# Fitting a helical minibinder to a bacterial NUDIX hydrolase

The target is a bacterial NUDIX hydrolase, from a family of enzymes that typically cleave nucleoside diphosphate derivatives.

Target sequence: MSEVPPWFFRQAGVIPVRARGDDMEVALITSSGGKRWVIPKGVIDPGESARETAARETLEEAGVSGRLSPEPIGRYSYRKWGGTCEVDVFLLLVDDELATWMESGIRERRWLSPEAAARLVREPALKQLIAETRLDSV

The starting minibinder has 68 residues and meets the target with two helices.

Starting binder: HLTPEEIERMFRERLRKVIRFVDRVFDDLVAAGVDEGRAQEIADELMADLYIALSAERDKQLDEAEGQ

Co-folded model of the target and the binder:
């Protein structure tokens, strides 16, 4: 019983990563309401590719940019708007991190070990994607 | 005078703000102790109602632009 247009249910998002010595870190952001930890993501606008949406949303929501994987590394789903949203997930090797960005007034950004990040997100498939993320996957 | 392209851009910008607002309502309901399933139903209904209102305003603006 979805009451929004069908294109709301296709989304794109990003797991941002950086090297930290011999280890890797993943960035998460808070949800719009500030209560949950999520990856940057958004609805794929008509006329945009999933990859273009992923890059734009990540810069806007998390203030990072860099080398984005050419294809999604996986997909996860979650319930919203009376239906199932499907998120194509890209990997981003971060080159640039802004101290202030478009949504920095309403979102926090946190760099975490993959294990800690996987514990904070809610969706089982997203937990697995984060846990399987490697720097050489970009 | 707004072009149809400008009207569509404004609509998408407002829609993103509405989505963020509805997400905040959901989070606040859950934090206040509302059952998560019930909070989701409330948020989904709110989103649908706001989308209808935004779409009606967008359609009105497009009709005005075409009537020139």
């Amino acid at each position: 019983m979805s009451e929004v247009p069908p294109w709301f249910f296709r989304q794109a998002g990003v797991i941002p990563v950086r090297a930290r010595g011999d280890d890797m870190e993943v960035a998460l952001i808070t949800s719009s309401g500030g209560k949950r930890w999520v990856i940057p993501k958004g609805v794929i606008d008509p006329g945009e590719s999933a990859r273009e949406t992923a890059a734009r949303e990540t810069l806007e929501e998390a203030g990072v940019s860099g080398r984005l994987s050419p294809e999604p590394i996986g997909r996860y789903s979650y319930r919203k708007w009376g239906g199932t949203c499907e998120v194509d997930v890209f990997l981003l090797l971060v080159d640039d991190e802004l101290a202030t960005w478009m949504e920095s007034g309403i979102r926090e950004r946190r760099w975490l070990s993959p294990e800690a990040a996987a514990r904070l997100v809610r969706e089982p498939a997203l937990k697995q994607l984060i846990a399987e993320t490697r720097l050489d996957s970009v | 005078h707004l072009t149809p392209e400008e009207i569509e851009r404004m609509f998408r910008e407002r829609l993103r703000k509405v989505i963020r607002f509805v997400d905040r309502v959901f989070d606040d309901l859950v934090a206040a102790g509302v059952d998560e399933g019930r909070a989701q139903e409330i948020a989904d209904e709110l989103m649908a109602d706001l989308y209808i209102a935004l779409s009606a305003e967008r359609d009105k603006q497009l009709d005005e632009a075409e009537g020139q």

The site on the target includes an N-terminal stretch with P5, W7 and F8, a loop from S31 to R36, and a segment from K80 through W81 to G82. Charged residues such as D45, R56, E103 and R122 also belong to it. All structures and outcomes here come from computation, not experiment.

## The target's aromatic residues and the S31–R36 loop

The binder's M47, on helix 2, packs against the target's F8 and W81. Does M47Y reduce the predicted affinity? Yes, it does. The candidate has no reliable pose, so its contacts are unknown. A flexible methionine may settle against those rings more easily than a rigid, bulkier tyrosine.

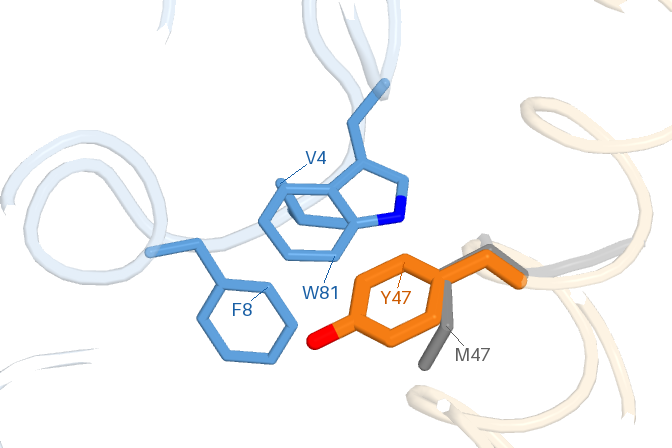
M47Y overlaid on the earlier pose near V4, F8 and W81, with the old side chain gray, the new one orange and target residues blue. Throughout, dashed lines are the polar contacts of just the one model drawn; the text goes by what most predictions agree on, which may be fewer bonds.

On helix 1, D27 touches the target's G33, hydrogen-bonds to its backbone and forms a salt bridge with R36. Is the binder predicted to be weaker or stronger with D27E? Stronger, and this becomes the best design so far.

E27 keeps those contacts, hydrogen-bonds to the target's S31 and the K35 backbone, and packs against K35. The binder's R24 also gains a hydrogen bond to the backbone of target S32. Glutamate's extra methylene probably carries the same charge farther into a loop rich in hydrogen-bond donors.

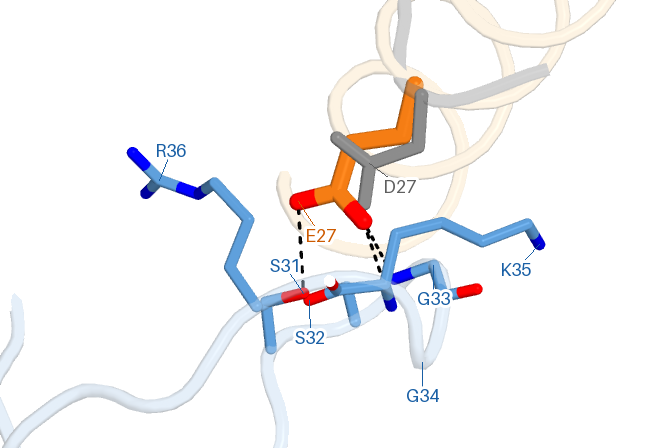
D27E beside the target loop from S31 to R36.

I19, also on helix 1, rests against the target's W81. Is I19V likely to make the binder stickier? No, it is predicted to be less sticky, and the binding geometry becomes uncertain. Valine is one carbon smaller and may fall short of the tryptophan ring.

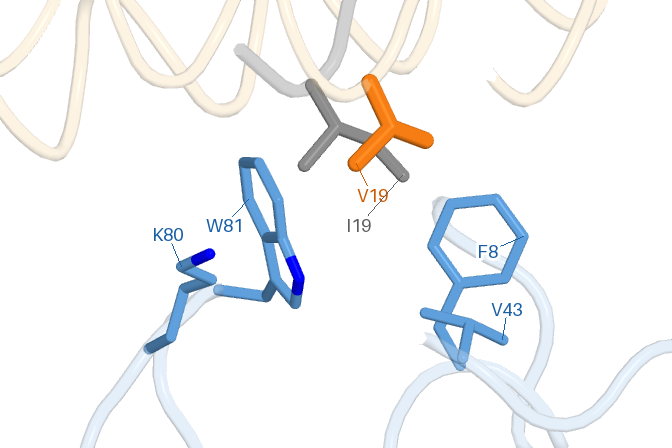
I19V with the target's F8, V43, K80 and W81.

Y51, on helix 2, lies against the target's P5 and F8. Suppose Y51Q were present: would the binder be poorer? Yes, much poorer in the prediction, with no dependable pose. Proline and phenylalanine both pack well against an aromatic face, which glutamine cannot supply.

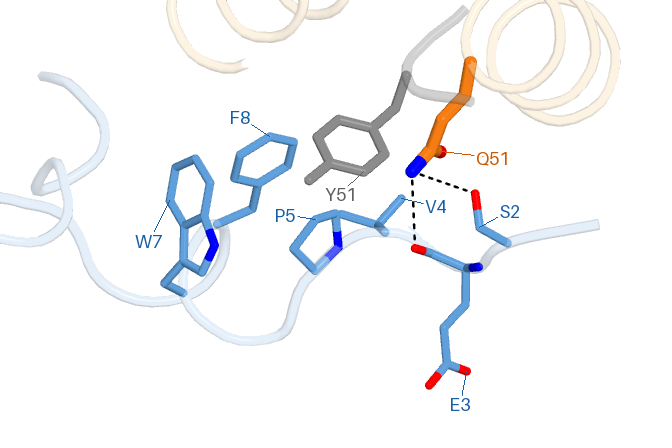
Y51Q near the target's S2 to P5, W7 and F8.

The next candidate combines I19K, E45R and Y51F. The binder's I19 touches target W81, its Y51 touches P5 and F8, and its E45 has no steady partner. Does the combination reduce the computed affinity? Yes, sharply, and no clear complex emerges. Placing a charged lysine against W81 is a plausible cause, but the other substitutions may contribute, so we cannot tell whether Y51 needs its hydroxyl.

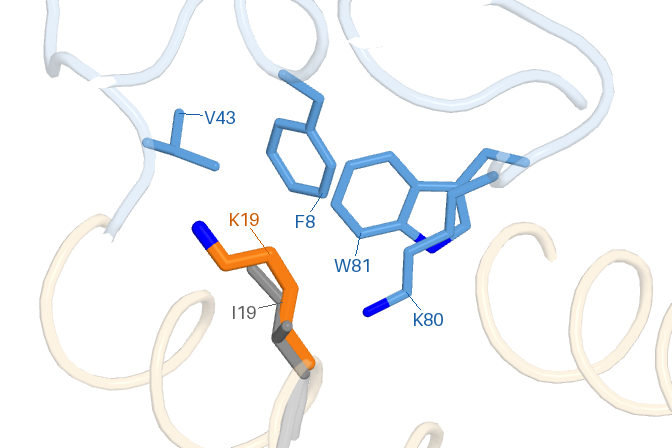
I19K among the target's F8, V43, K80 and W81.

## The acidic patch and the packing around F8 and W81

In the best design so far, R16 on helix 1 forms salt bridges with the target's D45 and E60, while sitting near the like-charged R56. Weaker or stronger with R16E? Weaker, by prediction, and without a trustworthy pose. Reversing the charge might suit R56, but it probably replaces attraction to the acidic residues with repulsion.

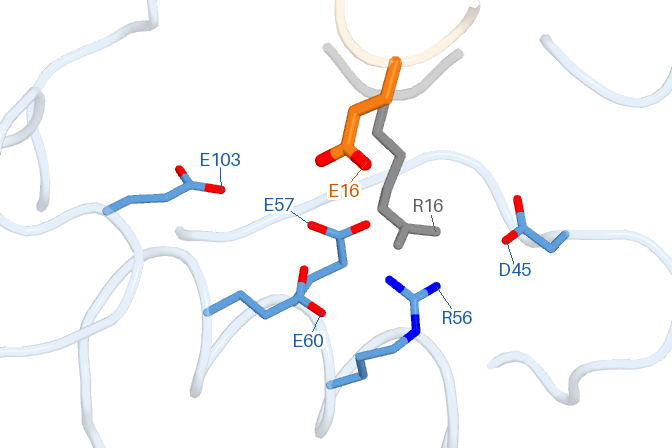
R16E with the target's D45, R56, E57, E60 and E103.

Now take L15Y, R16G and D44E together. The binder's L15 packs against target W7 and F8, and R16 pairs with D45 and E60. D44, on helix 2, touches target W81 and hydrogen-bonds to the backbone of W81 and G82. Is this candidate likely to be stickier? No, it is modelled as far less sticky, and its placement is unresolved.

Each substitution carries a risk. Tyrosine adds bulk, glycine removes the charge and tends to loosen a helix, and glutamate may overshoot the backbone that aspartate reaches. Their individual effects cannot be separated.

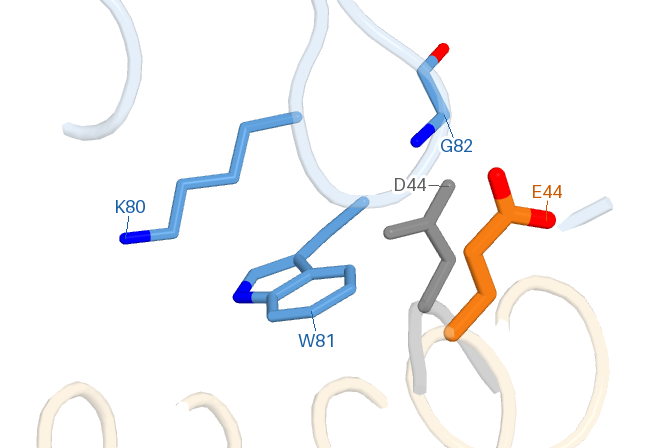
D44E beside the target's K80, W81 and G82.

Suppose L15F alone replaced the helix 1 leucine that meets the target's W7 and F8. Would that make a poorer binder? Yes, a poorer one is predicted, with no firm pose. Aromatic rings often pair well, but there may be too little room here for another.

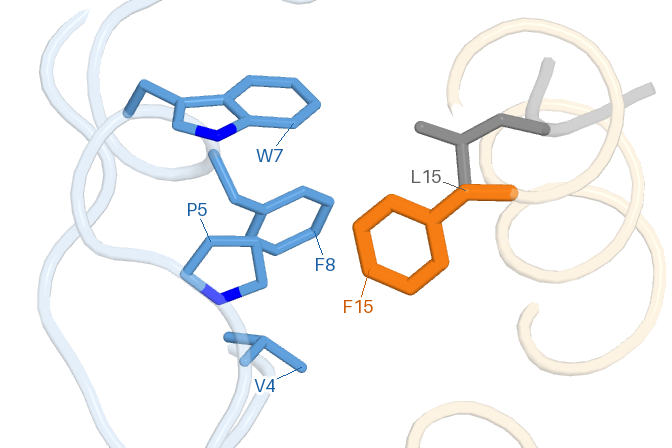
L15F near the target's V4, P5, W7 and F8.

Another candidate carries I19Q, M47Y and E64L. The binder's I19 and M47 both touch target W81, M47 also meets F8, and E64 makes no lasting contact. Do these substitutions reduce the expected affinity? Yes, greatly, and the model finds no convincing arrangement. M47Y is already unfavorable alone, and a polar glutamine beside the same tryptophan may compound the problem.

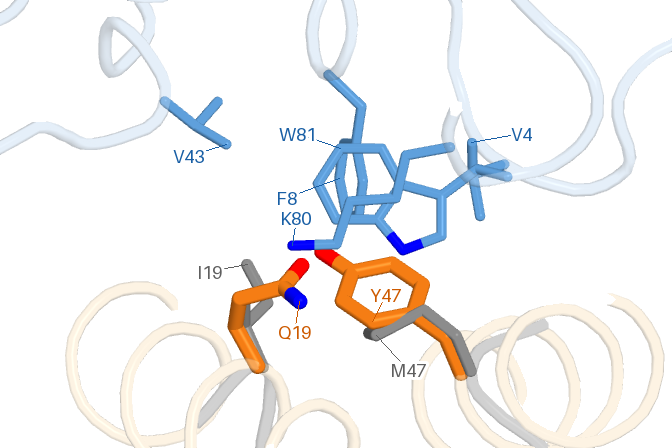
M47Y and I19Q overlaid on the earlier pose, with the target's V4, F8, V43, K80 and W81.

## Helix 1, from the target's D45 to K80

The binder's R12 packs against the target's D45 and forms a salt bridge with it, while R58 and E66 on helix 2 have no steady target contacts. Weaker or stronger with R12L, R58K and E66A? Stronger in the model, so all three carry forward into the new best design so far.

L12 gives up the salt bridge but packs against the target's D45 and P46. K58 and A66 still lack steady contacts, and the binder's R24 loses its hydrogen bond to target S32. Nonpolar packing on the proline may outweigh an exposed ion pair, although no candidate tests R12L alone.

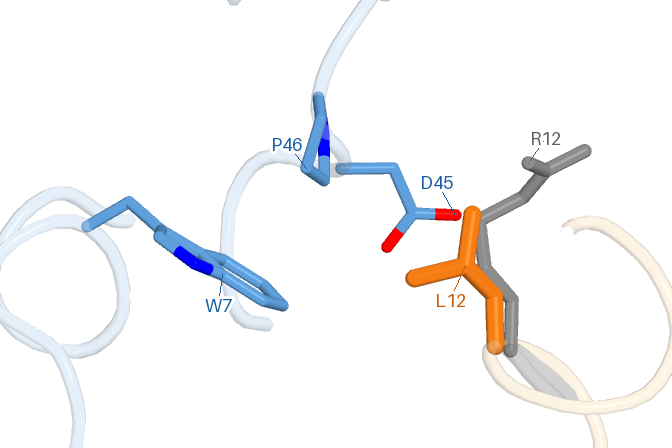
R12L with the target's W7, D45 and P46.

L12 now rests on the target's D45 and P46, the binder's D23 forms a salt bridge with target K80, and its E45 still has no regular partner. Are L12N, D23Q and E45Y together likely to make it stickier? No, the prediction is much less sticky, with the pose left in doubt. Losing both a nonpolar contact and the charge facing K80 could explain this, though no single substitution can be blamed.

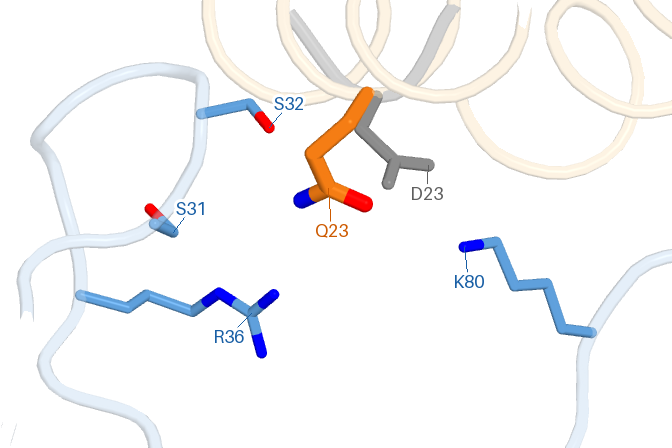
D23Q overlaid on the earlier pose, near the target's S31, S32, R36 and K80.

Suppose L15V shortened the leucine that packs against the target's W7 and F8. Would the binder become poorer? No, it is predicted to be better, and it becomes the best design so far.

V15 touches only the target's F8, but the binder's L12 now reaches W7 and its I19 reaches F8. The smaller side chain seems to let its neighbors settle against the rings. That reading also fits the setbacks with phenylalanine and, less directly, tyrosine at this position.

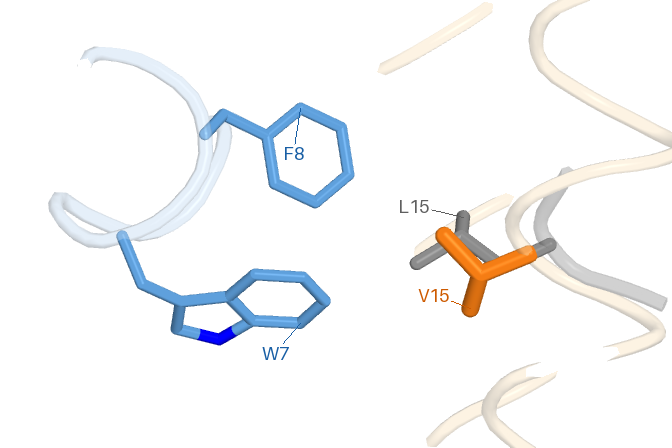
L15V beside the target's W7 and F8.

The binder's I19 now packs against target F8 and W81, R20 lies against E103 and forms a salt bridge with it, and Y51 covers P5 and F8. Do I19F, R20T and Y51E reduce the predicted affinity? Yes, by a wide margin, leaving no credible pose. Crowding at position 19, a lost ion pair and a negative charge against a nonpolar surface could each play a part.

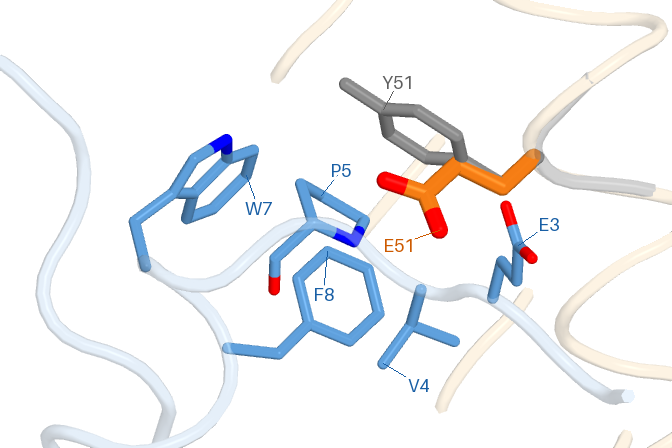
Y51E overlaid on the earlier pose, with the target's E3, V4, P5, W7 and F8.

## Helix 2 and the surface around the target's N-terminus

A48, on helix 2, sits against the target's S2 and E3. Weaker or stronger with A48G? Neither: predicted binding is about the same, and alanine stays. G48 only grazes the target's S2, E3 and V4, which suggests that the methyl group contributes little.

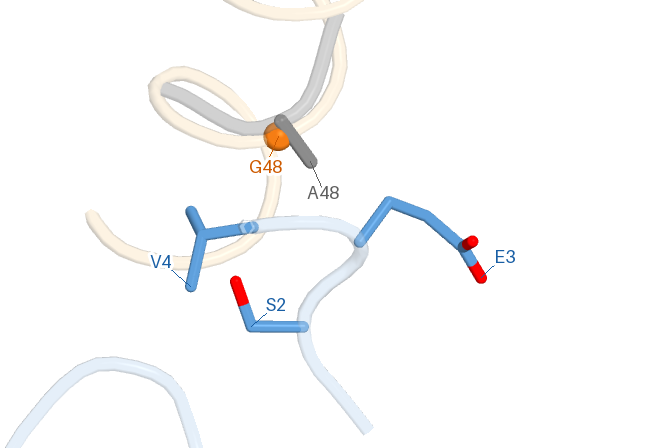
A48G near the target's S2, E3 and V4.

E41, on the same helix, has no consistent contact with the target. Is E41A likely to make the binder stickier? No, it is expected to be about unchanged, and the substitution is not kept. Alanine makes no steady contact either, so this position appears to lie outside the working interface.

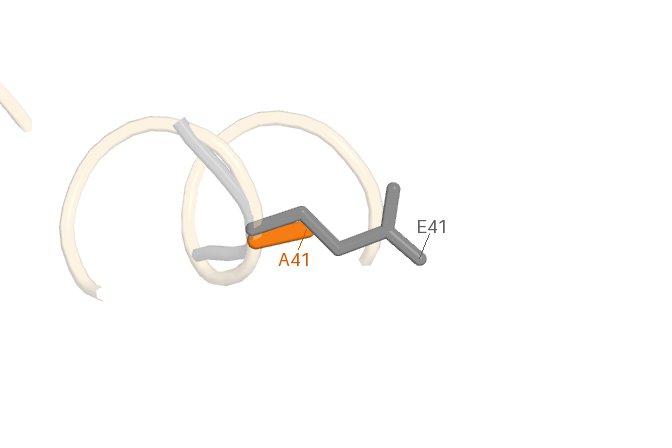
E41A, with no target residue close enough to be drawn.

The binder's L12 packs against target W7, D45 and P46, V15 against F8, and M47 against V4, F8 and W81. Suppose L12F, V15L and M47Y were present: would the binder be poorer? Yes, far poorer in the calculation, with no well-defined pose. All three add bulk around the target's aromatic residues. V15L undoes a favorable substitution and M47Y repeats an unfavorable one, so the effect of L12F remains unknown.

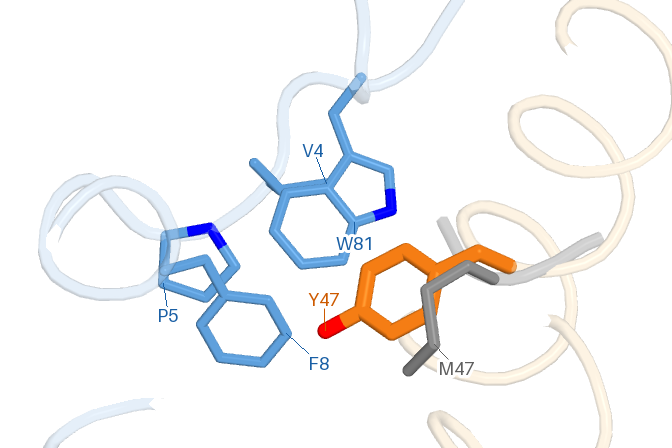
M47Y with the target's V4, P5, F8 and W81.

## The whole interface

The best design overall carries R12L, L15V, D27E, R58K and E66A. It is predicted to bind far better than the starting design, and its modelled interface is confident.

Final binder: HLTPEEIERMFLERVRKVIRFVDRVFEDLVAAGVDEGRAQEIADELMADLYIALSAEKDKQLDEAAGQ

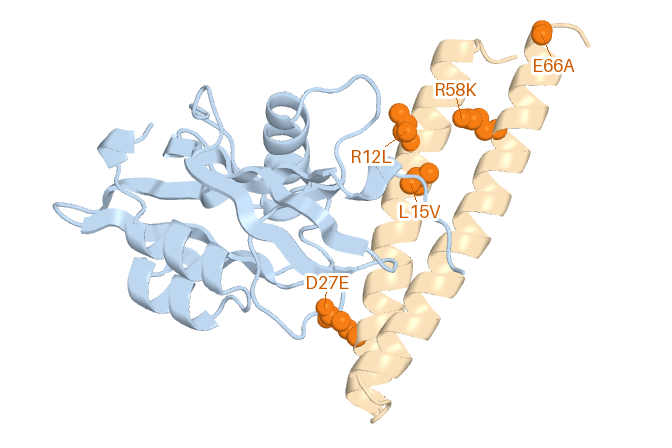
The final complex, with the target pale blue, the binder pale orange and side chains that differ from the start as orange spheres.

The predictions favor closely fitted hydrophobic side chains around the target's W7, F8 and W81. On the binder, that means a small valine at 15, isoleucine at 19, flexible methionine at 47 and tyrosine at 51 against target P5 and F8. Leucine at 12 fits beside target W7 and P46, though its benefit appears only in combination.

Around this core, the favored binder has glutamate at 27 to reach the target's S31–R36 loop and arginine at 16 facing D45. It also keeps binder R20 with target E103, D23 with K80, E36 with R122, and D44 with the W81 and G82 backbone, although none of these is tested alone. Binder positions 41 and 48 tolerate smaller side chains without gain.

The predictions argue against large rings at binder positions 15 and 47, shortening I19, trading the ring at 51 for a polar side chain, and reversing the charge at 16.